# A nanobody against the strands of a Thermococcus LSM domain protein

An arginine stands on one strand of this site, its long side chain offering a positive charge, hydrogen-bond donors and a surface to pack against. It belongs to the target, an LSM domain-containing protein from Thermococcus. The binder is a 119-residue nanobody. All structures and outcomes here are predictions from a structural model, and none has been verified by measurement.

Target sequence: MGLIQFRRLWGEKVIVERKNRDVVVGTLSGEDGMFIYLENGQLIRENQTIEVPTAIISKKSISMLRVAKNDS

Starting nanobody: QVQLVESGGGLVQPGGSLRLSCAASGSSTDFMPWGWYRQAPGEQRESVASMLLSGSTSYADSVKGRFTISRDNAKNTVALQMNSLKPEDTAVYYCHASDLGVKKAEDYWGQGTQVTVSS

Modelled complex:
Amino acid sequence: MGLIQFRRLWGEKVIVERKNRDVVVGTLSGEDGMFIYLENGQLIRENQTIEVPTAIISKKSISMLRVAKNDS
Amino acid sequence: QVQLVESGGGLVQPGGSLRLSCAASGSSTDFMPWGWYRQAPGEQRESVASMLLSGSTSYADSVKGRFTISRDNAKNTVALQMNSLKPEDTAVYYCHASDLGVKKAEDYWGQGTQVTVSS
Repeated sequence: MGLIQFRRLWGEKVIVERKNRDVVVGTLSGEDGMFIYLENGQLIRENQTIEVPTAIISKKSISMLRVAKNDS
Repeated sequence: QVQLVESGGGLVQPGGSLRLSCAASGSSTDFMPWGWYRQAPGEQRESVASMLLSGSTSYADSVKGRFTISRDNAKNTVALQMNSLKPEDTAVYYCHASDLGVKKAEDYWGQGTQVTVSS
């Protein structure tokens, strides 16, 4: 996971599941070798949603990342 | 809007089984996390079982090995199979989901279904 690149997803709203079971949703604004950066994020833990204007997520902590589907 | 409806609660003897079901309706298909919670009288609501978008599951220690969460994407439902029920499992059980497909993620709760384990 730490060497995976997500460049073609930059600008997309993504859903990130972390190994600790946190879920972070936000716009993927960039990355480096170790981290991805989300803007306008939300951290979802159990039954809580926490606003995270800028989320810095270690690539090693990611268990799943996908593009969010369109809203209806 | 998303609406969650639980069913399958009832009265059962110790050692018995029940299967709870939660049906989701609405226009979004990105529901995460799917979870079951319970609340006994005078207690805080507690997490029982959860399932992430990836299908990864987690269980409270008190129910591990006895309860199983599952999802049926074709029916847009999540279920909780409860085996070897004990009196301490008596509670109102709630279905919870987050709709992640909307501009801002939103949490949804069902109205709850009563489970009573008593001889």

Numbering is sequential along each chain and follows no antibody scheme. The arginine is the target's Arg21, and it faces the binder's CDR2 loop. Each round edits the incumbent, the best binder so far, and is judged against it.

## CDR1 and CDR3

Round 1 makes D30G. The binder's Asp30, in CDR1, forms a salt bridge with target Arg66, hydrogen-bonds to the backbone of target Lys69 and packs against that lysine. In silico, affinity declines relative to the starting design, which stays the incumbent. The model cannot place the variant with confidence. Glycine has no side chain to meet this basic patch, which probably explains the loss.

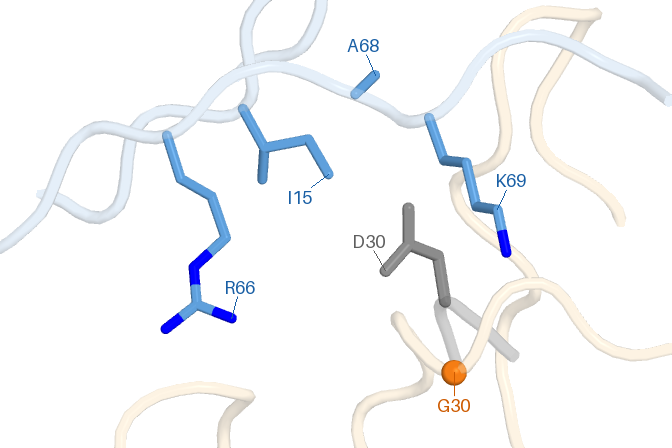
D30G near target Arg66 and Lys69, with the old side chain gray, the new one orange and target residues blue. Here and below, any dashes link polar atoms that lie close in one sampled model; the description keeps to bonds found in a majority of the models.

Round 2 tries K103Y in CDR3, where Lys103 hydrogen-bonds through its backbone to target Lys13. With this edit, the binder is predicted to bind far more loosely, and lysine stays. No reliable pose emerges. Tyrosine could make the same backbone bond, so the contacts do not explain the result.

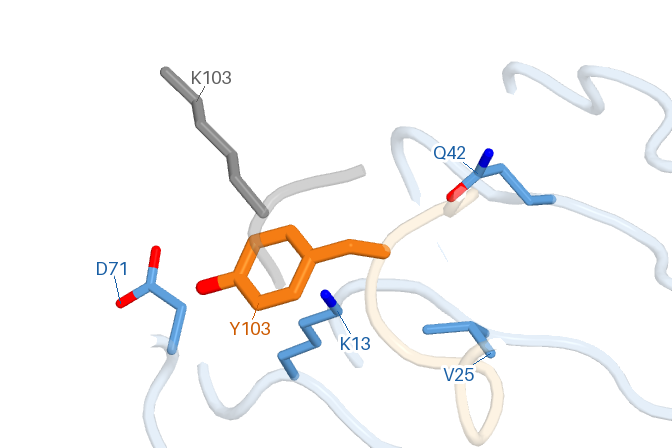
K103Y, laid onto the earlier design's pose, with target Lys13, Val25 and Gln42.

Round 3 pairs P33R with D107N. Pro33, in CDR1, only grazes target Ile44 and Glu46, while Asp107, in CDR3, hydrogen-bonds to target Thr49. Carrying both edits, the binder is expected to attach far more firmly, and it becomes the incumbent.

Arg33 packs against Glu46 and forms a salt bridge with it, and Asn107 keeps the bond to Thr49. The binder's Met32 now settles onto target Ile15, Val25 and Ile44, while its Leu100 leaves Ile15 and its Val102 and Lys103 lose their backbone bonds to Lys13. The new charge pair and hydrophobic packing plausibly outweigh those losses, but neither edit can be credited alone.

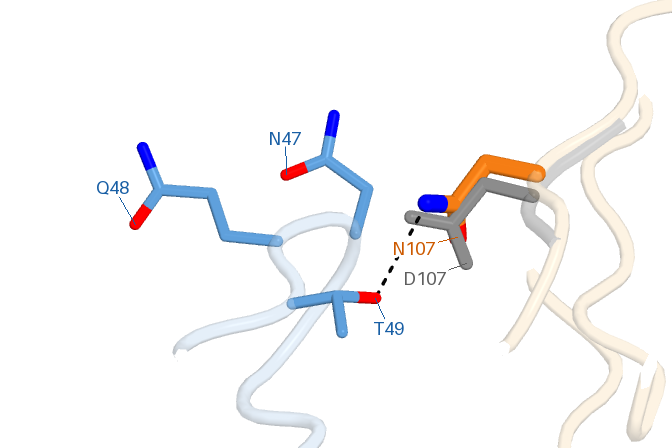
D107N with target Asn47, Gln48 and Thr49.

## Around Glu17, Arg21 and Ile44

Round 4 makes S54A in CDR2. Ser54 hydrogen-bonds to target Glu17 through both backbone and side chain, and rests against target Met64. The computed outcome is a binder likely looser than the incumbent, so serine remains. Alanine preserves the backbone bond and the packing, which points to the hydroxyl, a good donor for a carboxylate, as the missing piece.

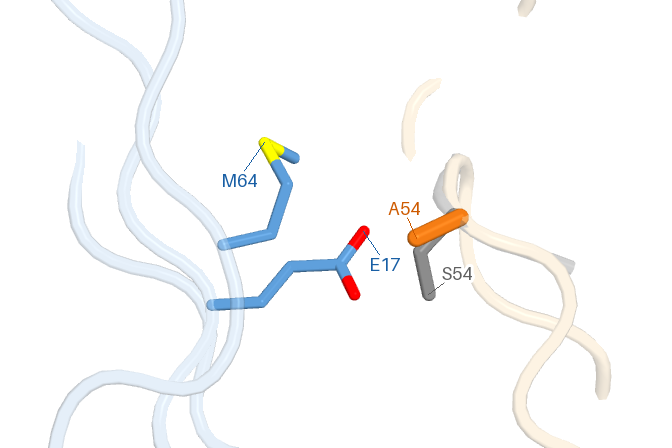
S54A with target Glu17 and Met64.

Round 5 combines S28R and L52Y. Ser28, in CDR1, has no lasting contact with the target, whereas Leu52, in CDR2, lies against target Glu17 and Arg21. Once the edits are made, the modelled grip is far looser, and both are dropped. The pose becomes uncertain. Tyrosine may be too large for the space leucine fills, though Arg28 could also be responsible.

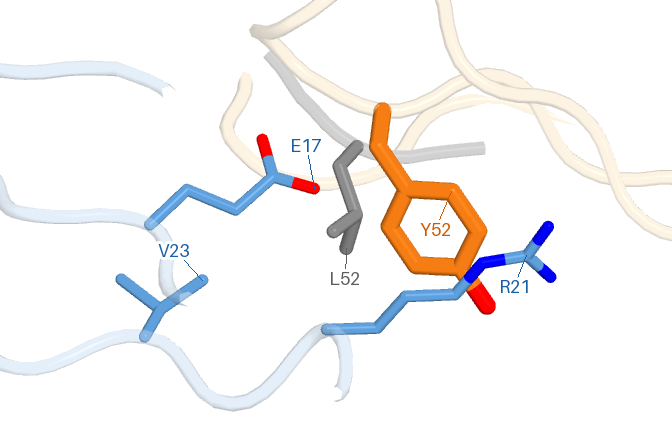
L52Y with target Glu17, Arg21 and Val23.

Round 6 tries S56R in CDR2, where Ser56 hydrogen-bonds to target Arg21 through backbone and side chain. Computed affinity falls far below the incumbent's, and the edit is discarded. Arg56 finds hydrogen bonds to target Ser63 and the backbone of target Arg18 and Lys19, but gives up those to Arg21 and brings a like charge close to it. The binder's Arg33 also loses its salt bridge to target Glu46, and its Tyr37 loses a hydrogen bond there. Repulsion and lost bonds probably unsettle the wider interface.

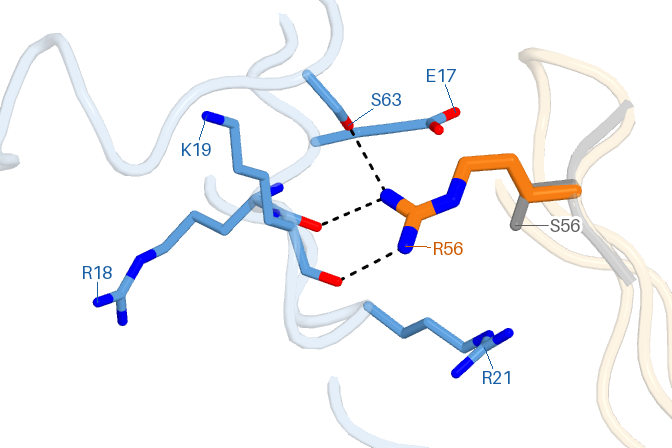
S56R with target Arg18, Lys19, Arg21 and Ser63.

Round 7 makes S98G in CDR3. Ser98 only brushes target Ile44. With glycine there, the binder is predicted to bind far more loosely, so serine is kept. Gly98 holds no steady contact, although the binder's Asp30 regains packing on target Lys69. These small shifts do not account for so large a loss; glycine may make CDR3 too flexible.

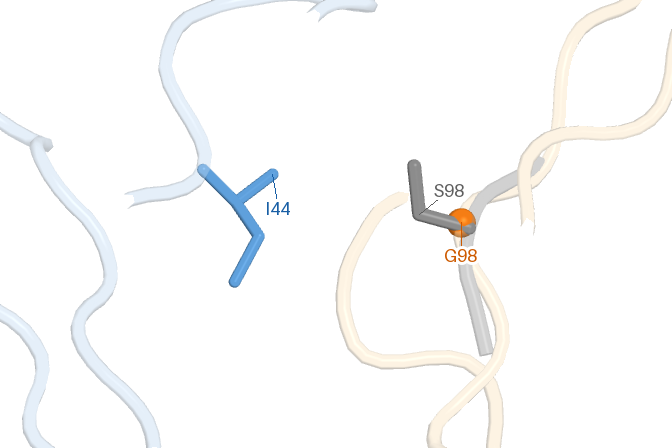
S98G with target Ile44.

Round 8 tests L52D, replacing the leucine that packs against target Glu17 and Arg21. Carrying it, the binder is expected to attach far less firmly, and the incumbent stands. The model finds no dependable arrangement. Aspartate might in principle pair with Arg21, but it removes a hydrophobic surface and would sit near the like charge of Glu17.

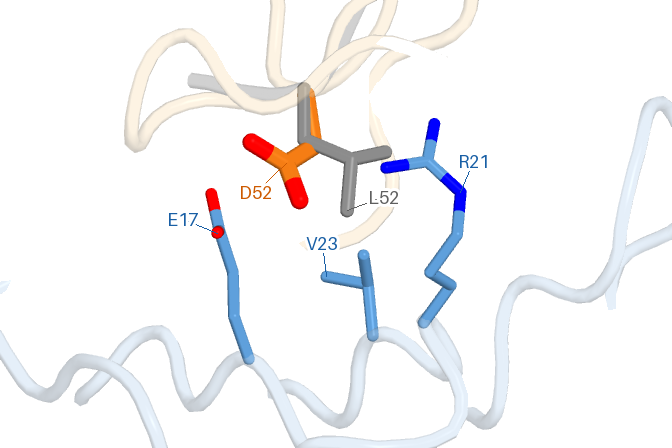
L52D, laid onto the earlier design's pose, with target Glu17, Arg21 and Val23.

Round 9 joins S54V and S56V, changing the serines that hydrogen-bond to target Glu17 and Arg21, respectively. The prediction is a binder far looser than the incumbent, and neither edit survives. The variant cannot be placed reliably. Valine lacks a hydroxyl and adds branched bulk, which probably suits these charged partners poorly, though the two effects cannot be separated.

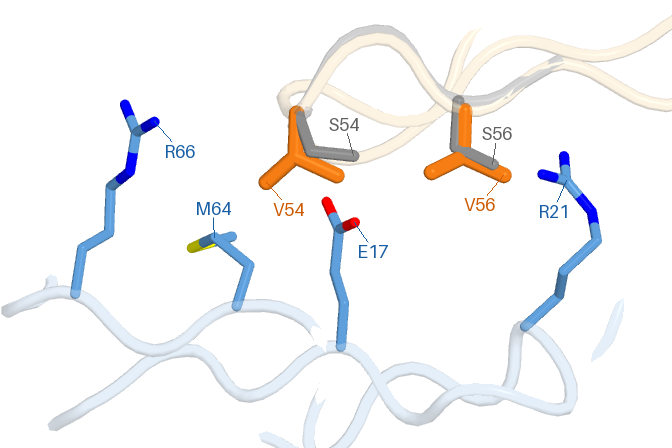
S54V and S56V, laid onto the earlier design's pose, with target Glu17, Arg21 and Met64.

## The Gln42 strand and CDR2

Round 10 makes K104Q in CDR3. Lys104 forms a salt bridge with target Glu51 in the starting design, but in the incumbent it merely skims target Gln42. Once the edit is made, the modelled grip loosens, and lysine stays. Gln104 makes only glancing contact with Gln42 and Glu51, while the binder's Asp30 recovers its salt bridge to target Arg66. The contacts leave the decline unexplained, though a longer-range attraction to Glu51 may be lost.

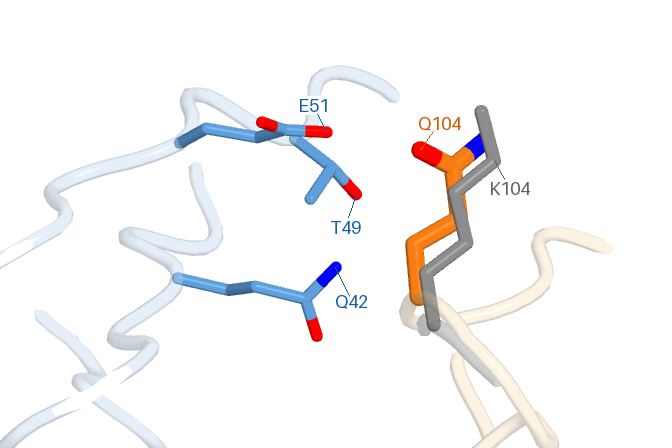
K104Q with target Gln42, Thr49 and Glu51.

Round 11 pairs L52I with S56E. Leu52 packs against target Glu17 and Arg21, and Ser56 hydrogen-bonds to the latter. In silico, affinity drops far below the incumbent's, and the pair is set aside. No trustworthy pose results. Both edits look reasonable on paper, one an isomer of leucine and the other a countercharge for arginine, so shape may matter more here than chemical class. Either could be the cause.

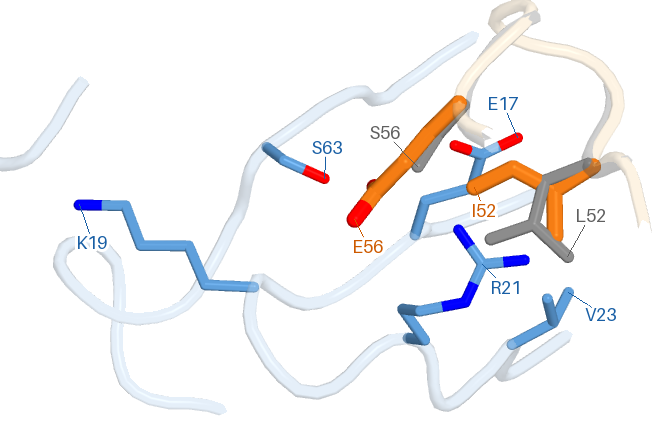
L52I and S56E, laid onto the earlier design's pose, with target Glu17, Lys19 and Arg21.

Round 12 tries A105V in CDR3. Ala105 makes a backbone hydrogen bond to target Gln42 and packs against target Ile44. With this edit, the binder is predicted to bind more tightly, and it takes over as incumbent. Val105 keeps those contacts and extends its packing to Gln42 and target Thr49. The binder's Ser47 gains a hydrogen bond to target Glu46, and its Ser98 now packs against Ile44. Valine, well suited to strand-like backbones, probably fills space that alanine leaves open.

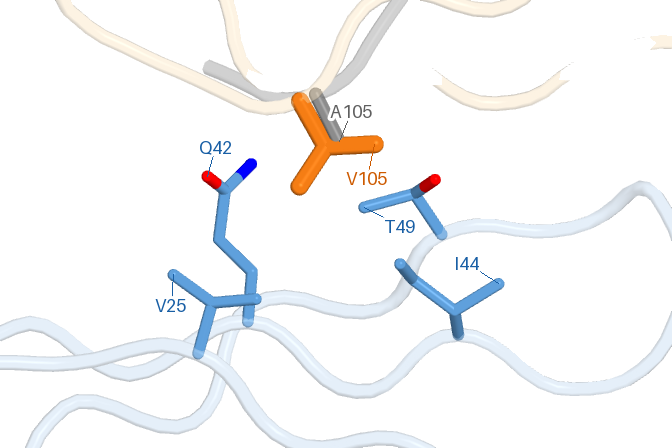
A105V with target Gln42, Ile44 and Thr49.

## CDR2 and CDR1 along the charged residues

Round 13 makes S54Y, at the serine that hydrogen-bonds to target Glu17 and touches target Met64. Carrying tyrosine, the binder is expected to attach far less firmly, so the edit is dropped. Its placement is unresolved. Tyrosine has a hydroxyl, but probably holds it too far out to replace serine's. Together with the alanine and valine variants, this suggests a need for a short polar side chain.

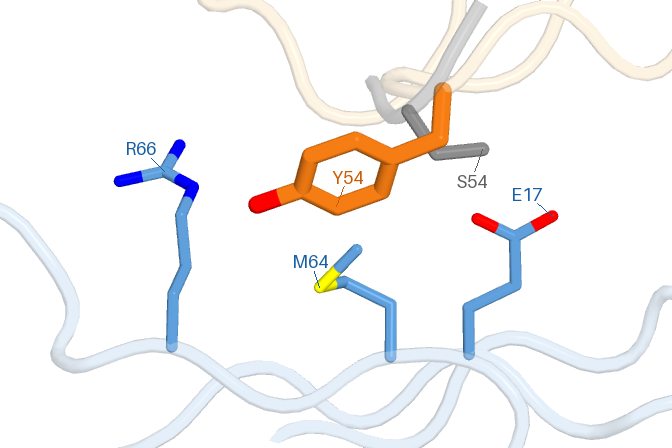
S54Y with target Glu17, Met64 and Arg66.

Round 14 combines S56Q and T57Q in CDR2. Ser56 hydrogen-bonds to target Arg21, which Thr57 scarcely reaches. The computed outcome is a likely looser binder, and the incumbent is unchanged. Gln56 only packs against Arg21, while Gln57 picks up a backbone hydrogen bond to it. That exchange apparently fails to replace serine's bonds, though the edits are not isolated.

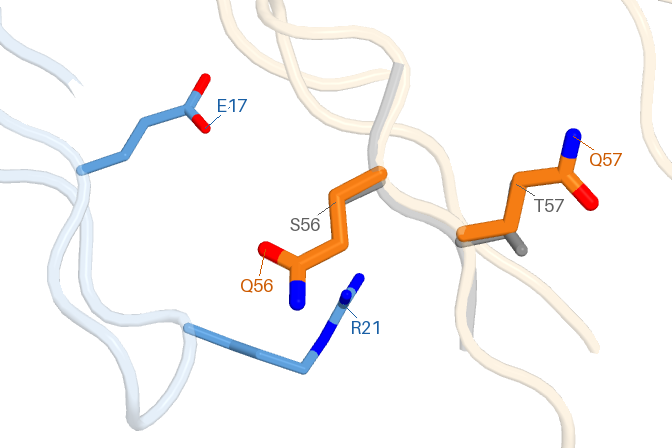
S56Q and T57Q with target Glu17 and Arg21.

Round 15 makes R33L and S56R. Arg33 packs and forms a salt bridge with target Glu46, and Ser56 bonds to target Arg21. Once both are replaced, the predicted grip is far looser, and neither edit is kept. Leu33 retains the packing without the salt bridge. Arg56 again bonds to target Arg18, Lys19 and Ser63 while bringing its charge near Arg21. The binder's Leu52 and Ser98 lose their packing on target Val23 and Ile44, respectively. Since S56R alone causes a large decline in round 6, the cost of R33L remains unknown.

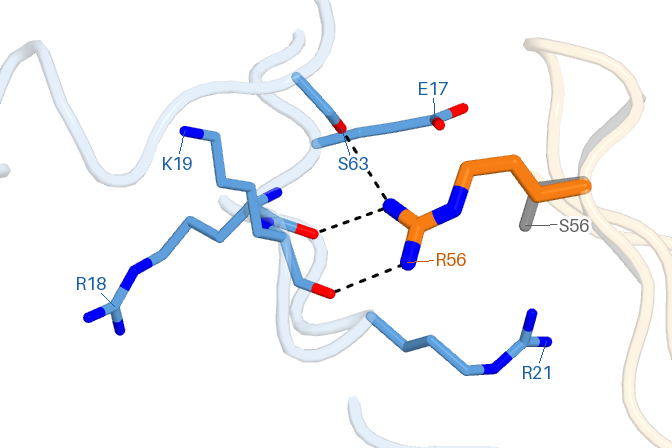
S56R with target Arg18, Lys19, Arg21 and Ser63.

Round 16 tests T57A, at the threonine on the fringe of target Arg21. In silico, affinity is on par with that of the incumbent, which is retained. Alanine's contact is just as faint, suggesting that this side chain contributes little.

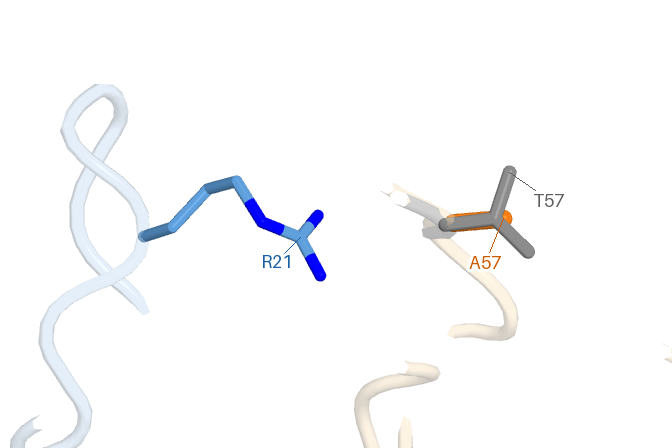
T57A with target Arg21.

Round 17 makes D30E in CDR1, where Asp30 by now has no stable contact with the target. With glutamate there, the binder is predicted to bind more tightly, and it becomes the incumbent. Glu30 restores the salt bridge to target Arg66, the hydrogen bond to the backbone of target Lys69 and the packing against it, while the binder's Leu100 loses contact with target Lys13. An extra methylene probably lets the carboxylate reach a patch that aspartate no longer holds steadily.

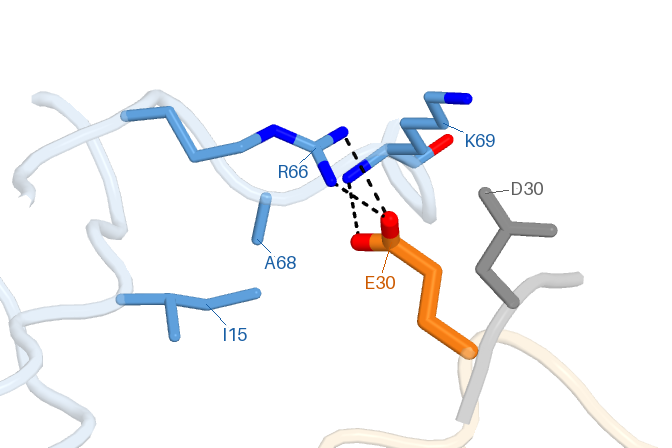
D30E with target Arg66, Ala68 and Lys69.

## The assembled interface

The best design overall carries D30E, P33R, A105V and D107N. It is predicted to bind far more tightly than the start, with a confidently modelled interface.

Final nanobody: QVQLVESGGGLVQPGGSLRLSCAASGSSTEFMRWGWYRQAPGEQRESVASMLLSGSTSYADSVKGRFTISRDNAKNTVALQMNSLKPEDTAVYYCHASDLGVKKVENYWGQGTQVTVSS

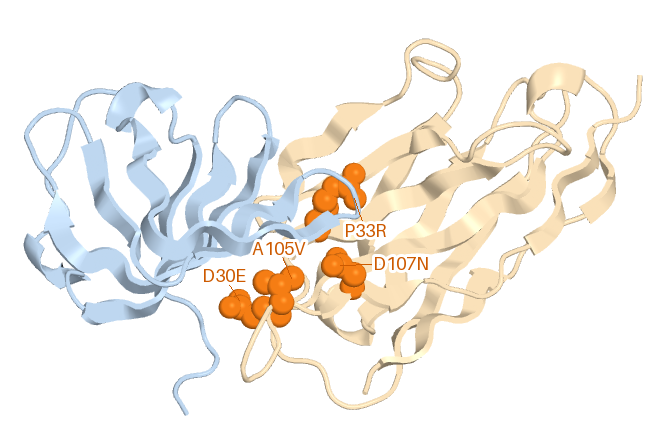
The whole final complex, with the target pale blue, the binder pale orange and the side chains that differ from the start as orange spheres.

## What this target wants

The predictions favor a compact CDR2 against target Glu17 and Arg21, with serines at binder positions 54 and 56 for close hydrogen bonds and leucine at 52 for packing. Position 57 tolerates alanine.

They also favor complementary charges in CDR1: glutamate at 30 for target Arg66 and Lys69, and arginine at 33 for target Glu46, although its benefit is seen only together with Asn107, which bonds to target Thr49. The binder's Met32 covers the hydrophobic patch of target Ile15, Val25 and Ile44, and valine at 105 fits against target Gln42, Ile44 and Thr49. From the framework, Tyr37 and Ser47 bond to target Glu46, and Trp109 rests on target Asn47.

The predictions argue against a positive charge facing Arg21 from position 56, bulk or loss of the hydroxyl at 54 and 56, aspartate at 52, and glycine at 30 or 98. They also favor keeping the binder's Lys103 and Lys104, whose sparse contacts understate the computed cost of replacing them.